A binder for this site has to cover a broad, mostly helical surface on which hydrophobic side chains lie among histidines, amides and basic residues. It must bury the oily parts without leaving their polar neighbours short of hydrogen-bond partners. The target was a small-subunit processome Utp12 domain-containing protein from Strongyloidea.

Target sequence: MASLRLNDTKLIQQTMESTELNQVALVVQALPINYAEKLLKWMADGQVVANSPHVHFYMIWLRHILNVHGMRLKGRTDVAILTGIQQIVAHHTQLISKLADQNKFALRYILAARKQKANRNVESMEC

The starting design was a three-helix minibinder of 72 residues: NNMSPDELIDLILRNLDRFESDMDALVEEEHGDPDDLPDDELREAQDEILQRAIESFGGPEALEAFIAAAQQ

Predicted complex (target, then binder):
């Protein structure tokens, strides 16, 4: 019986949010495979995205779960659950990558403008 | 739809690698090396960056409407 009930959801959130980021890999390595599958089903729920300001923690957890348990999960987990997770991950990755690209372009323009200003000052002094 | 579980897991992991790399770059620009930050400071920086990315999308209402529409 798949049982992502309200109590299971709250416990999952509390566990993830209380775990230090540098300890997530250790916790995931100790995690039984059936519990890892429960976490995947929980993450595939679109309500997680709408109701959590901490989706980046779930991304960290998801990476470790797939790295440690992925070989066994691919034979156990419904394709629809994996498809739902991929959509959530792809969407949030696009949001973060777009912001990171915007910052890189802005910094490059600032540095280029400073270099042009410095070159103009040197040319004036040489005249 | 027609992706195998292997292909889906590989795609998810590639996206997660990009997500973590870009998040780390954003944190480093504002706060220094993420590996050197205390856990609570790293979490706060990541939360702020995610909120900024949502605002760039069009704000939290636009994101919620998009997610709700996708679930229909």
């Amino acid at each position: 019986m798949a049982s992502l009930r309200l109590n299971d959801t709250k416990l999952i959130q509390q566990t993830m949010e209380s775990t230090e980021l540098n300890q997530v890999a250790l916790v995931v390595q100790a995690l039984p495979i059936n519990y890892a599958e429960k976490l995947l089903k929980w993450m595939a729920d679109g309500q997680v995205v709408a109701n959590s300001p901490h989706v980046h923690f779930y991304m960290i957890w998801l990476r470790h779960i797939l790295n440690v348990h992925g070989m066994r999960l691919k034979g156990r987990t419904d394709v629809a659950i994996l498809t739902g997770i991929q959509q959530i991950v792809a969407h949030h990755t696009q949001l973060i990558s777009k912001l990171a690209d915007q910052n890189k372009f802005a910094l490059r323009y600032i540095l280029a403008a400073r270099k042009q200003k410095a070159n103009r000052n040197v040319e004036s002094m040489e005249c | 739809n027609n992706m195998s579980p292997d292909e889906l897991i590989d795609l998810i992991l590639r996206n997660l690698d990009r997500f973590e790399s870009d998040m780390d770059a954003l944190v480093e620009e504002e706060h220094g090396d993420p590996d050197d930050l205390p856990d609570d400071e790293l979490r706060e920086a990541q939360d702020e960056i995610l909120q900024r990315a949502i605002e760039s999308f069009g704000g939290p209402e636009a994101l919620e409407a998009f997610i709700a529409a996708a679930q229909q």

All structures and binding outcomes described here were computed predictions, not measurements. Each variant was built on and compared with the reference, the best design up to that point, and its substitutions were carried forward only if it ranked higher. Residues belong to the binder unless identified as the target's.

## Variant 1: L13D, F19T, D47N

In the first helix, L13 lay against target R63 and L66, and F19 sat among target H56, M59, H92, T93 and I96. In the second, D47 hydrogen-bonded to target H54 and H56. The variant ranked far lower, and no reliable complex was predicted. Trading two hydrophobic side chains for small polar ones probably removed important packing, though D47N may also have contributed.

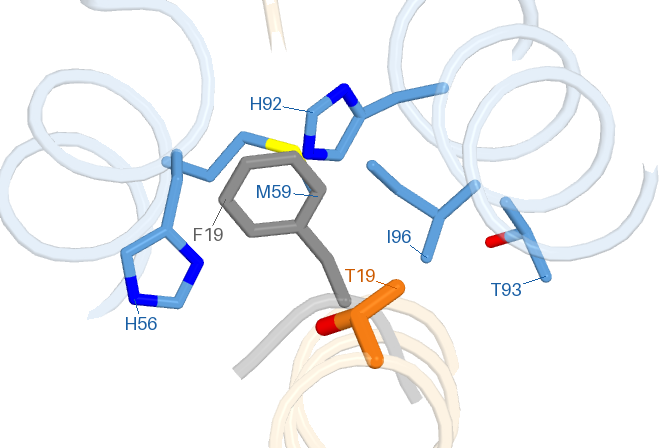
F19T is shown with target H56, M59, H92, T93 and I96, with the old side chain gray, the new one orange and target residues blue. In every panel, a dashed line is a polar contact in that particular model; the text follows the consensus of the predictions, so the two can differ.

## Variant 2: D22Q, L26F, E29A

Late in the first helix, D22 hydrogen-bonded to target S97, L26 touched target L99, A100 and N103, and E29 hydrogen-bonded to that same asparagine. The substitutions brought a predicted gain, and all three entered the reference. Q22 kept the hydrogen bond and added target I96, while F26 reached target I96 and L107. A29 only grazed the surface. The ring's wider hydrophobic coverage plausibly outweighed the lost hydrogen bond, but its effect was not isolated.

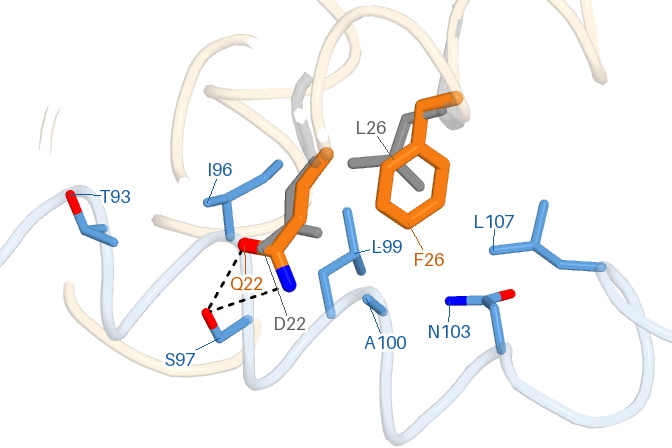
L26F and D22Q are shown with target I96, S97, L99, A100, N103 and L107.

## Variant 3: F66A, A70S, Q71P

In the third helix, F66 rested on target Q87 and H91, while A70 touched and Q71 skimmed target Q87. The ranking was essentially unchanged. A66 had no lasting contact, S70 made a backbone hydrogen bond to target Q87, and P71 stayed marginal. The ring at 66 therefore seemed dispensable.

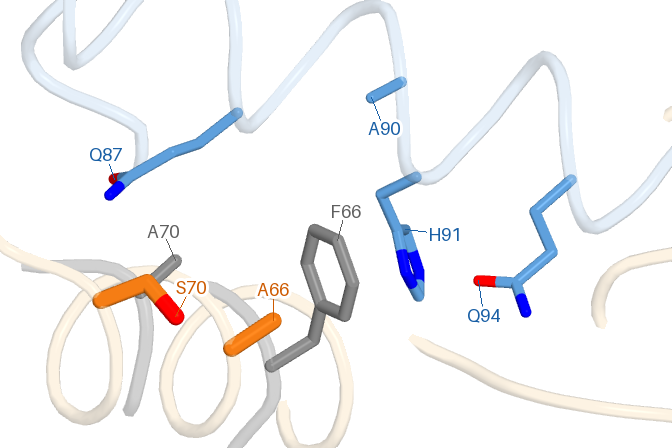
F66A and A70S appear beside target Q87, A90, H91 and Q94.

## Variant 4: L42E, R52E

On the second helix, L42 contacted target L21, and R52 only brushed target L99. A large predicted loss followed, with no dependable placement of the binder. A carboxylate would be a poor partner for the target's leucine, and both substitutions made an acidic binder more negative. Either effect could have been responsible.

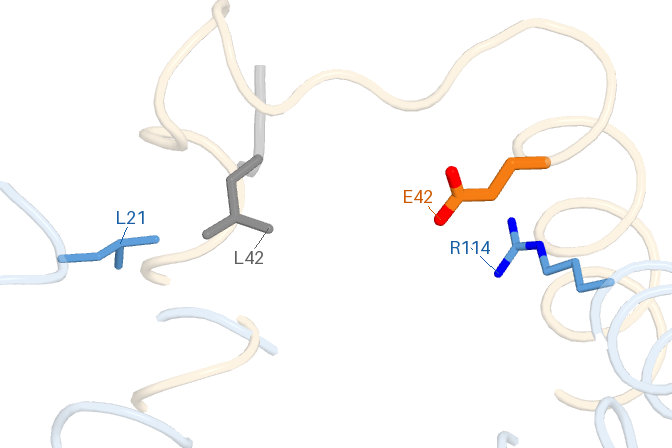
L42E is laid onto the reference pose near target L21 and R114.

## Variant 5: F19N, L42F, G58F

F19 occupied the patch around target M59, H92 and I96, L42 met target L21, and G58 grazed target L95. This combination ranked lower. N19 touched only target T93, whereas F42 retained target L21 and F58 leaned on target L95. The depleted packing at 19 was the most visible liability, and added contacts elsewhere apparently did not make up for it.

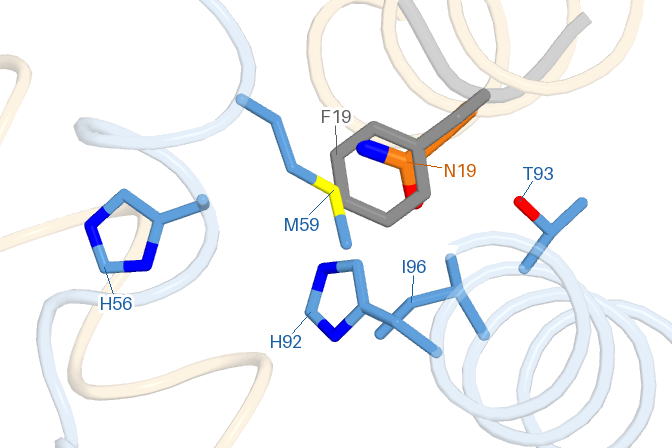
F19N is shown among target H56, M59, H92, T93 and I96.

## Variant 6: L16W, A53M

L16, midway along the first helix, nestled among target M59, L62, R63 and V89. A53, on the second, faced target L95 and L99. The predicted loss was large. W16 exchanged target L62 and V89 for target H56 and I60, M53 added target I96, and F19 lost target M59. The indole may have been too bulky for the leucine's place, disturbing its neighbour as well.

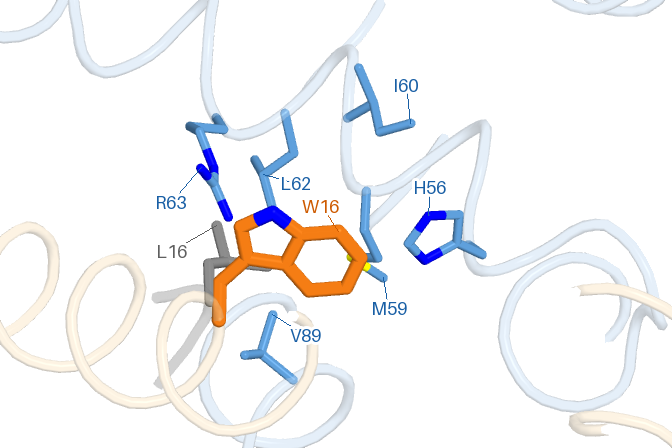
L16W is shown with target H56, M59, I60, L62, R63 and V89.

## Variant 7: L16Y, I54F, G58L

L16 reached target L62 and V89, while I54 and G58 scarcely met target L95. The variant ranked far below the reference. Like tryptophan, Y16 touched target I60 and missed target L62 and V89. F54 settled against target H92 and L95, and L58 found no stable partner. The repeated pattern suggested that aromatics fit poorly at 16, although neither was tried alone.

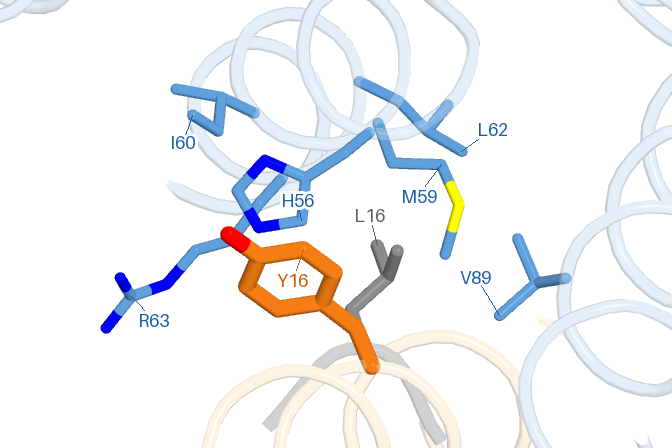
L16Y appears with target H56, M59, I60, L62, R63 and V89.

## Variant 8: L13R, Q46R

L13 lay on target R63 and L66, and Q46 in the second helix hydrogen-bonded to target H56. The pair ranked higher and was carried forward in the new reference. R13 retained target L66 and hydrogen-bonded to target N67. R46 bonded to both the side chain and backbone of target H56 and reached target I60. Arginine's long aliphatic stem and hydrogen-donating tip probably suited these mixed surfaces, though the credit could not be divided.

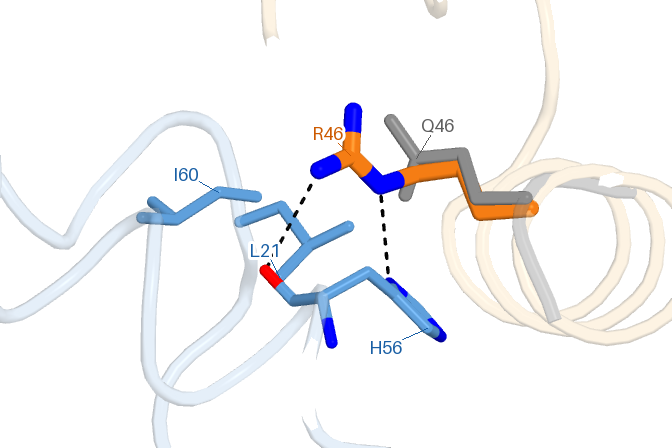
Q46R is shown with target L21, H56 and I60.

## Variant 9: F19M, Q22D

F19 spanned target H56, M59, H92, T93 and I96, and Q22 touched target I96 and S97. No clear gain or loss was predicted. M19 preserved all the ring's partners, while D22 contacted target A100. A long, flexible hydrophobic side chain seemed able to stand in for phenylalanine.

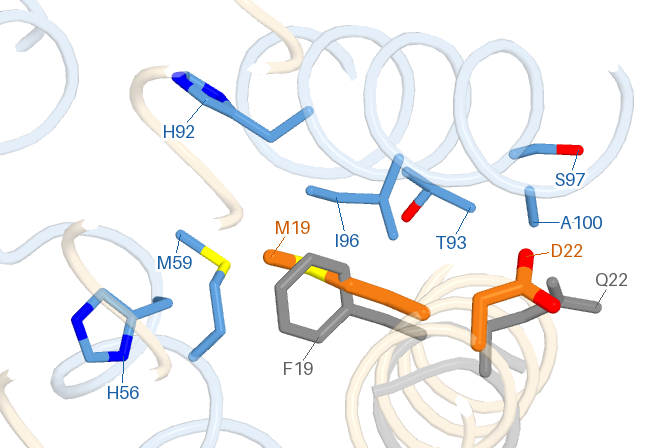
F19M and Q22D are shown with target H56, M59, H92, I96, S97 and A100.

## Variant 10: D39M, R52V, I54Y

Along the second helix, D39 touched target E20 and hydrogen-bonded to the backbone of target L21, R52 lay on target L99, and I54 skimmed target L95. The result was a predicted loss. M39 touched target L21 and N22, V52 met target L99 and I110, and Y54 hydrogen-bonded to target H92. Losing the aspartate's backbone bond may have cost more than these contacts returned.

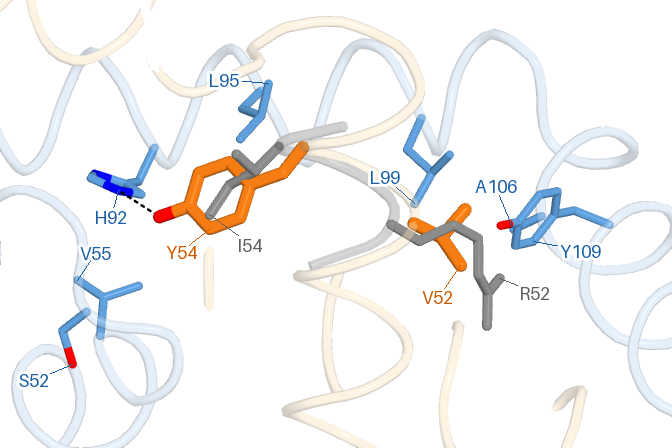
R52V and I54Y appear with target V55, H92, L95 and L99.

## Variant 11: F19M, Q22D, F66S

F19 filled its patch around target M59 and H92, Q22 met target I96 and S97, and F66 touched target Q87 and H91. The variant ranked about level with the reference. M19 again kept the ring's partners, D22 hydrogen-bonded to target S97, and S66 to target H91. Only F66S distinguished this from variant 9, supporting the view that 66 needed no ring.

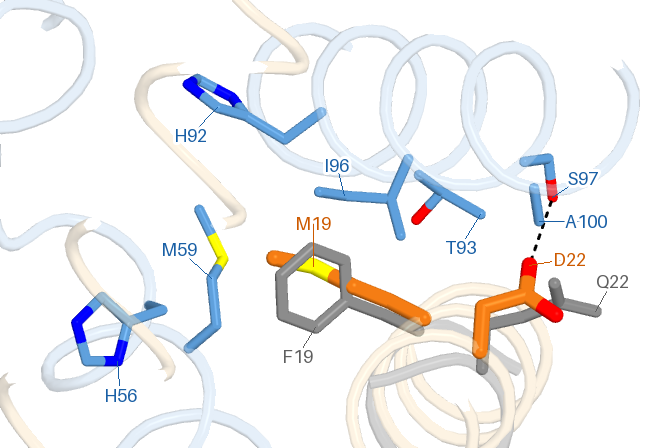
F19M and Q22D are drawn with target M59, H92, T93, I96 and S97.

## Variant 12: I9V, D17E, A29S

In the first helix, I9 touched target K74 and L82, D17 formed a salt bridge with target R63, and A29 had no consistent partner. The ranking barely moved. V9 kept the same neighbours, E17 kept the salt bridge, and S29 brushed target L107 and I110. These conservative substitutions presumably preserved the chemistry that mattered.

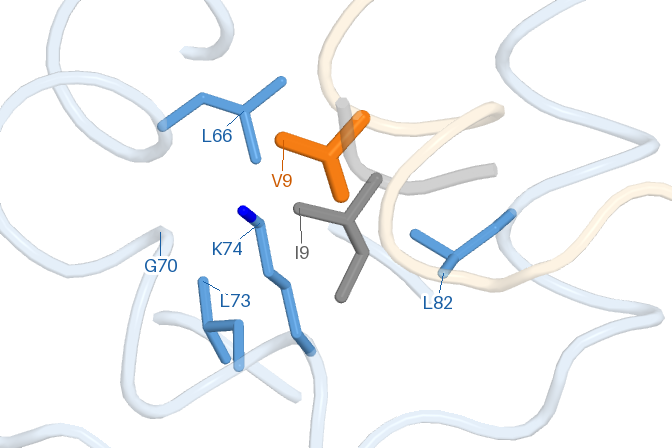
I9V is shown with target L66, G70, L73, K74 and L82.

## Variant 13: D6Q, F19I, F57W

D6 formed a salt bridge with target K74, F19 stretched from target H56 and M59 to target I96, and binder F57 lay against target K98, L99 and Q102. Together the substitutions ranked lower. Q6 replaced the salt bridge with a hydrogen bond, I19 reached only target H92 and T93, and W57 shifted toward target Q94 and L95. Branched isoleucine probably lacked the necessary reach, but the other changes could share the blame.

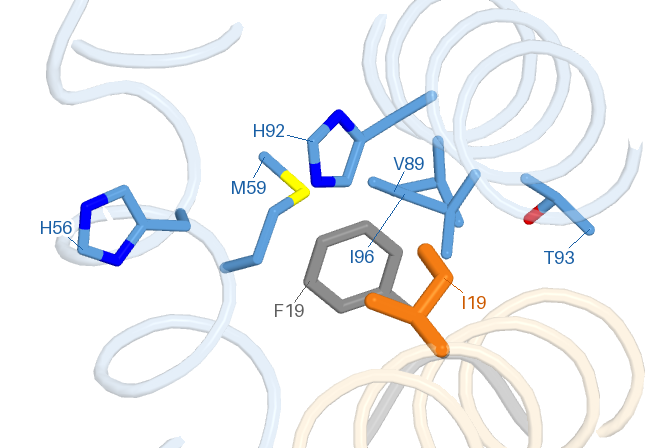
F19I appears among target H56, M59, V89, H92, T93 and I96.

## Variant 14: Q22M, A62V

Q22 rested on target I96 and S97, while A62 in the third helix grazed target H91. The predicted effect was neutral. M22 kept the same partners and V62 remained peripheral, so the extra hydrophobicity apparently found little more to cover.

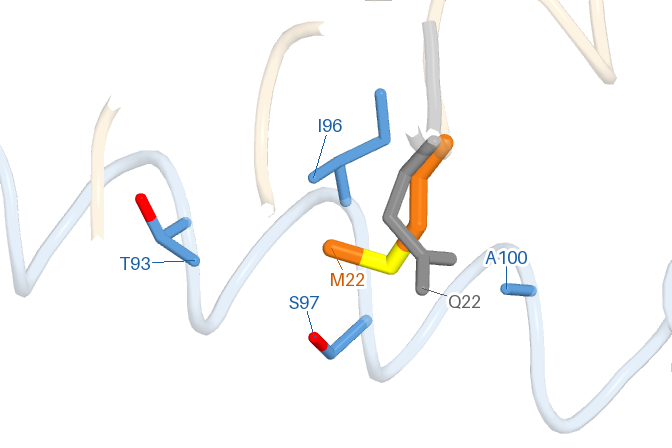
Q22M is shown with target T93, I96, S97 and A100.

## Variant 15: L11S, L63A, F66A

L11 touched target Q86, L63 skimmed target A50 and H91, and F66 contacted target Q87 and H91. Shrinking all three left the rank about the same. S11 only brushed target Q86, and neither alanine held a contact. These side chains likely contributed little to the interface.

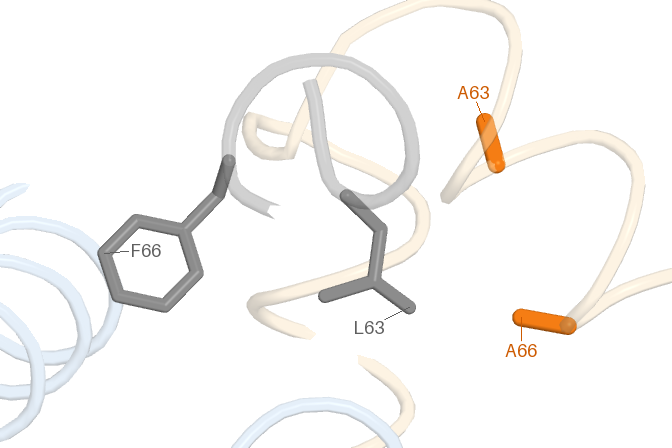
F66A and L63A are shown with the old binder laid onto the new pose and no target residue close enough to draw.

## Variant 16: I12K, D17G, F19N

I12 sat among target L66, I85 and Q86, D17 paired with target R63, and F19 covered the patch around target M59 and I96. The variant ranked far lower, and its binding mode could not be predicted with confidence. Likely causes included a charge in a largely hydrophobic seat, a salt bridge traded for helix-weakening glycine, and a small polar residue at 19.

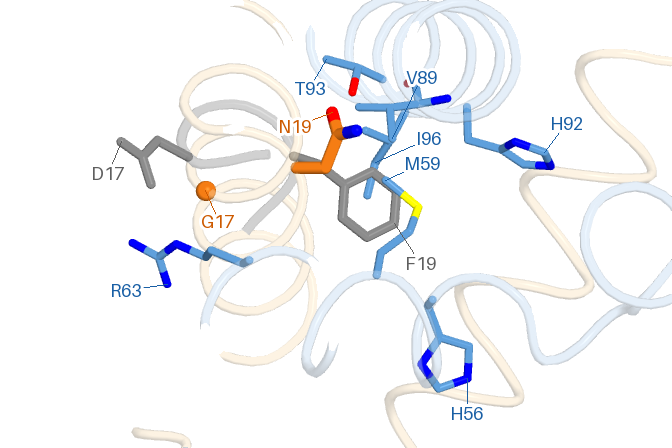
F19N and D17G are laid onto the reference pose beside target H56, M59, R63, H92 and I96.

## Variant 17: F19Y, F26L

F19 contacted target H56, M59, H92, T93 and I96, while F26 covered target I96, L99, A100, N103 and L107. A loss was predicted. Y19 kept the same partners, but L26 retained only target L99 and A100. This pointed to the value of the ring at 26, although a cost for burying the tyrosine hydroxyl could not be excluded.

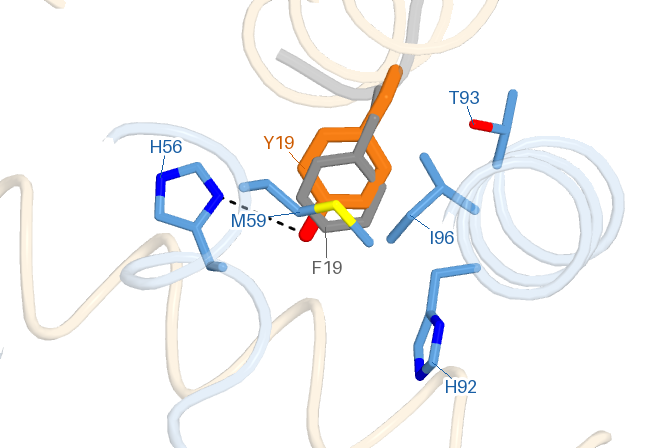
F19Y is shown with target H56, M59, H92, T93 and I96.

## Variant 18: L50M, Q71P

L50 in the second helix lay against target H56 and H92, and Q71, near the chain's end, had no regular contact. The ranking held roughly steady. M50 touched target P53, V55, H92 and L95, while P71 stayed free. One hydrophobic arrangement seemed as serviceable as the other.

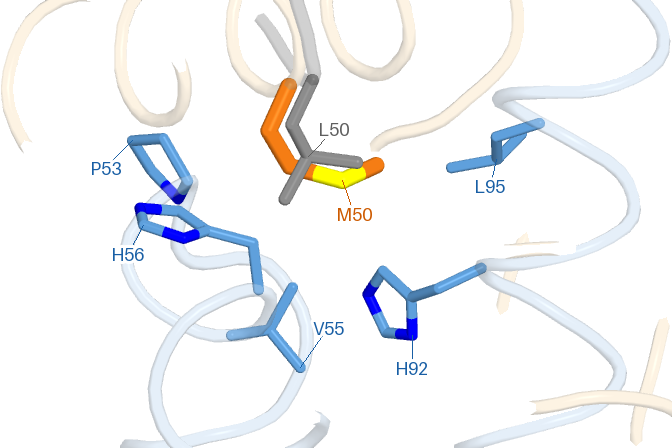
L50M appears with target P53, V55, H56, H92 and L95.

## Variant 19: D6Y, R13D, I67P

D6 paired with target K74, R13 engaged target L66 and N67, and I67 in the third helix had no persistent partner. The substitutions produced a large predicted loss. The binder shifted, with Y6 meeting target M71 and D13 forming a salt bridge to target R63, while P5 lost target V79 and I9 lost target K74 and L82. Removing the original polar anchors may have unseated the first helix, and proline may have distorted the third.

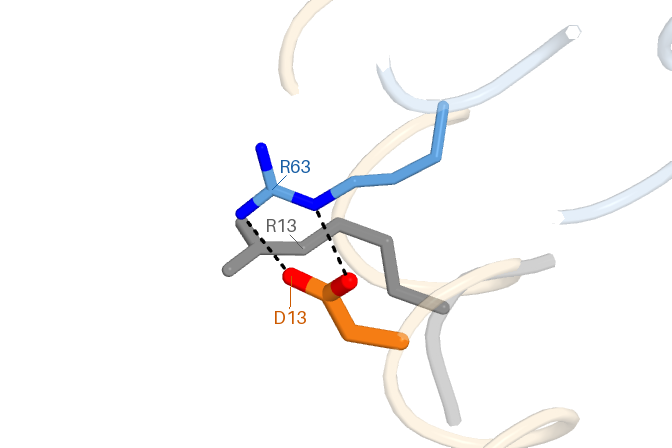
R13D is shown with target R63, with the old binder laid onto the new pose.

## The best design and what the predictions favored

Variant 8 was the best design overall, carrying L13R, D22Q, L26F, E29A and Q46R. It ranked far higher than the start, and its interface was predicted with confidence.

Final sequence: NNMSPDELIDLIRRNLDRFESQMDAFVEAEHGDPDDLPDDELREARDEILQRAIESFGGPEALEAFIAAAQQ

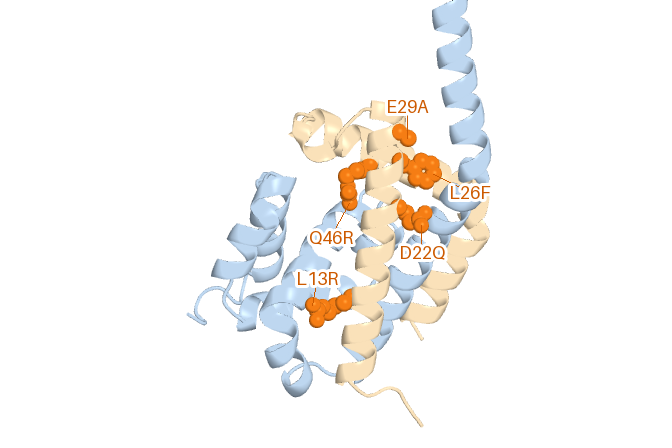
The whole final complex is shown with the target pale blue, the binder pale orange and side chains that differ from the start as orange spheres.

Because substitutions came in groups, most preferences at single positions remained inferences. The predictions favored a hydrophobic stripe along the first helix: isoleucine at 12 against target L66 and I85, leucine at 16 reaching target L62 and V89, phenylalanine or methionine at 19 spanning target M59 and I96, and phenylalanine at 26 extending to target L107.

Around that stripe, they favored acids at 6 and 17 facing target K74 and R63, and arginines at 13 and 46 hydrogen-bonding to target N67 and H56. On the second helix, the best design also kept D39 and L42 at target L21, and D47 at target H54 and H56. Positions 11, 22, 63 and 66 were tolerant, and 9 and 50 accepted similar hydrophobic residues.

The predictions disfavored variants with aromatics at 16, small polar or beta-branched residues at 19, lysine at 12, or acids at 13 or 42. New contacts at the margins did not rescue variants that gave up the central packing.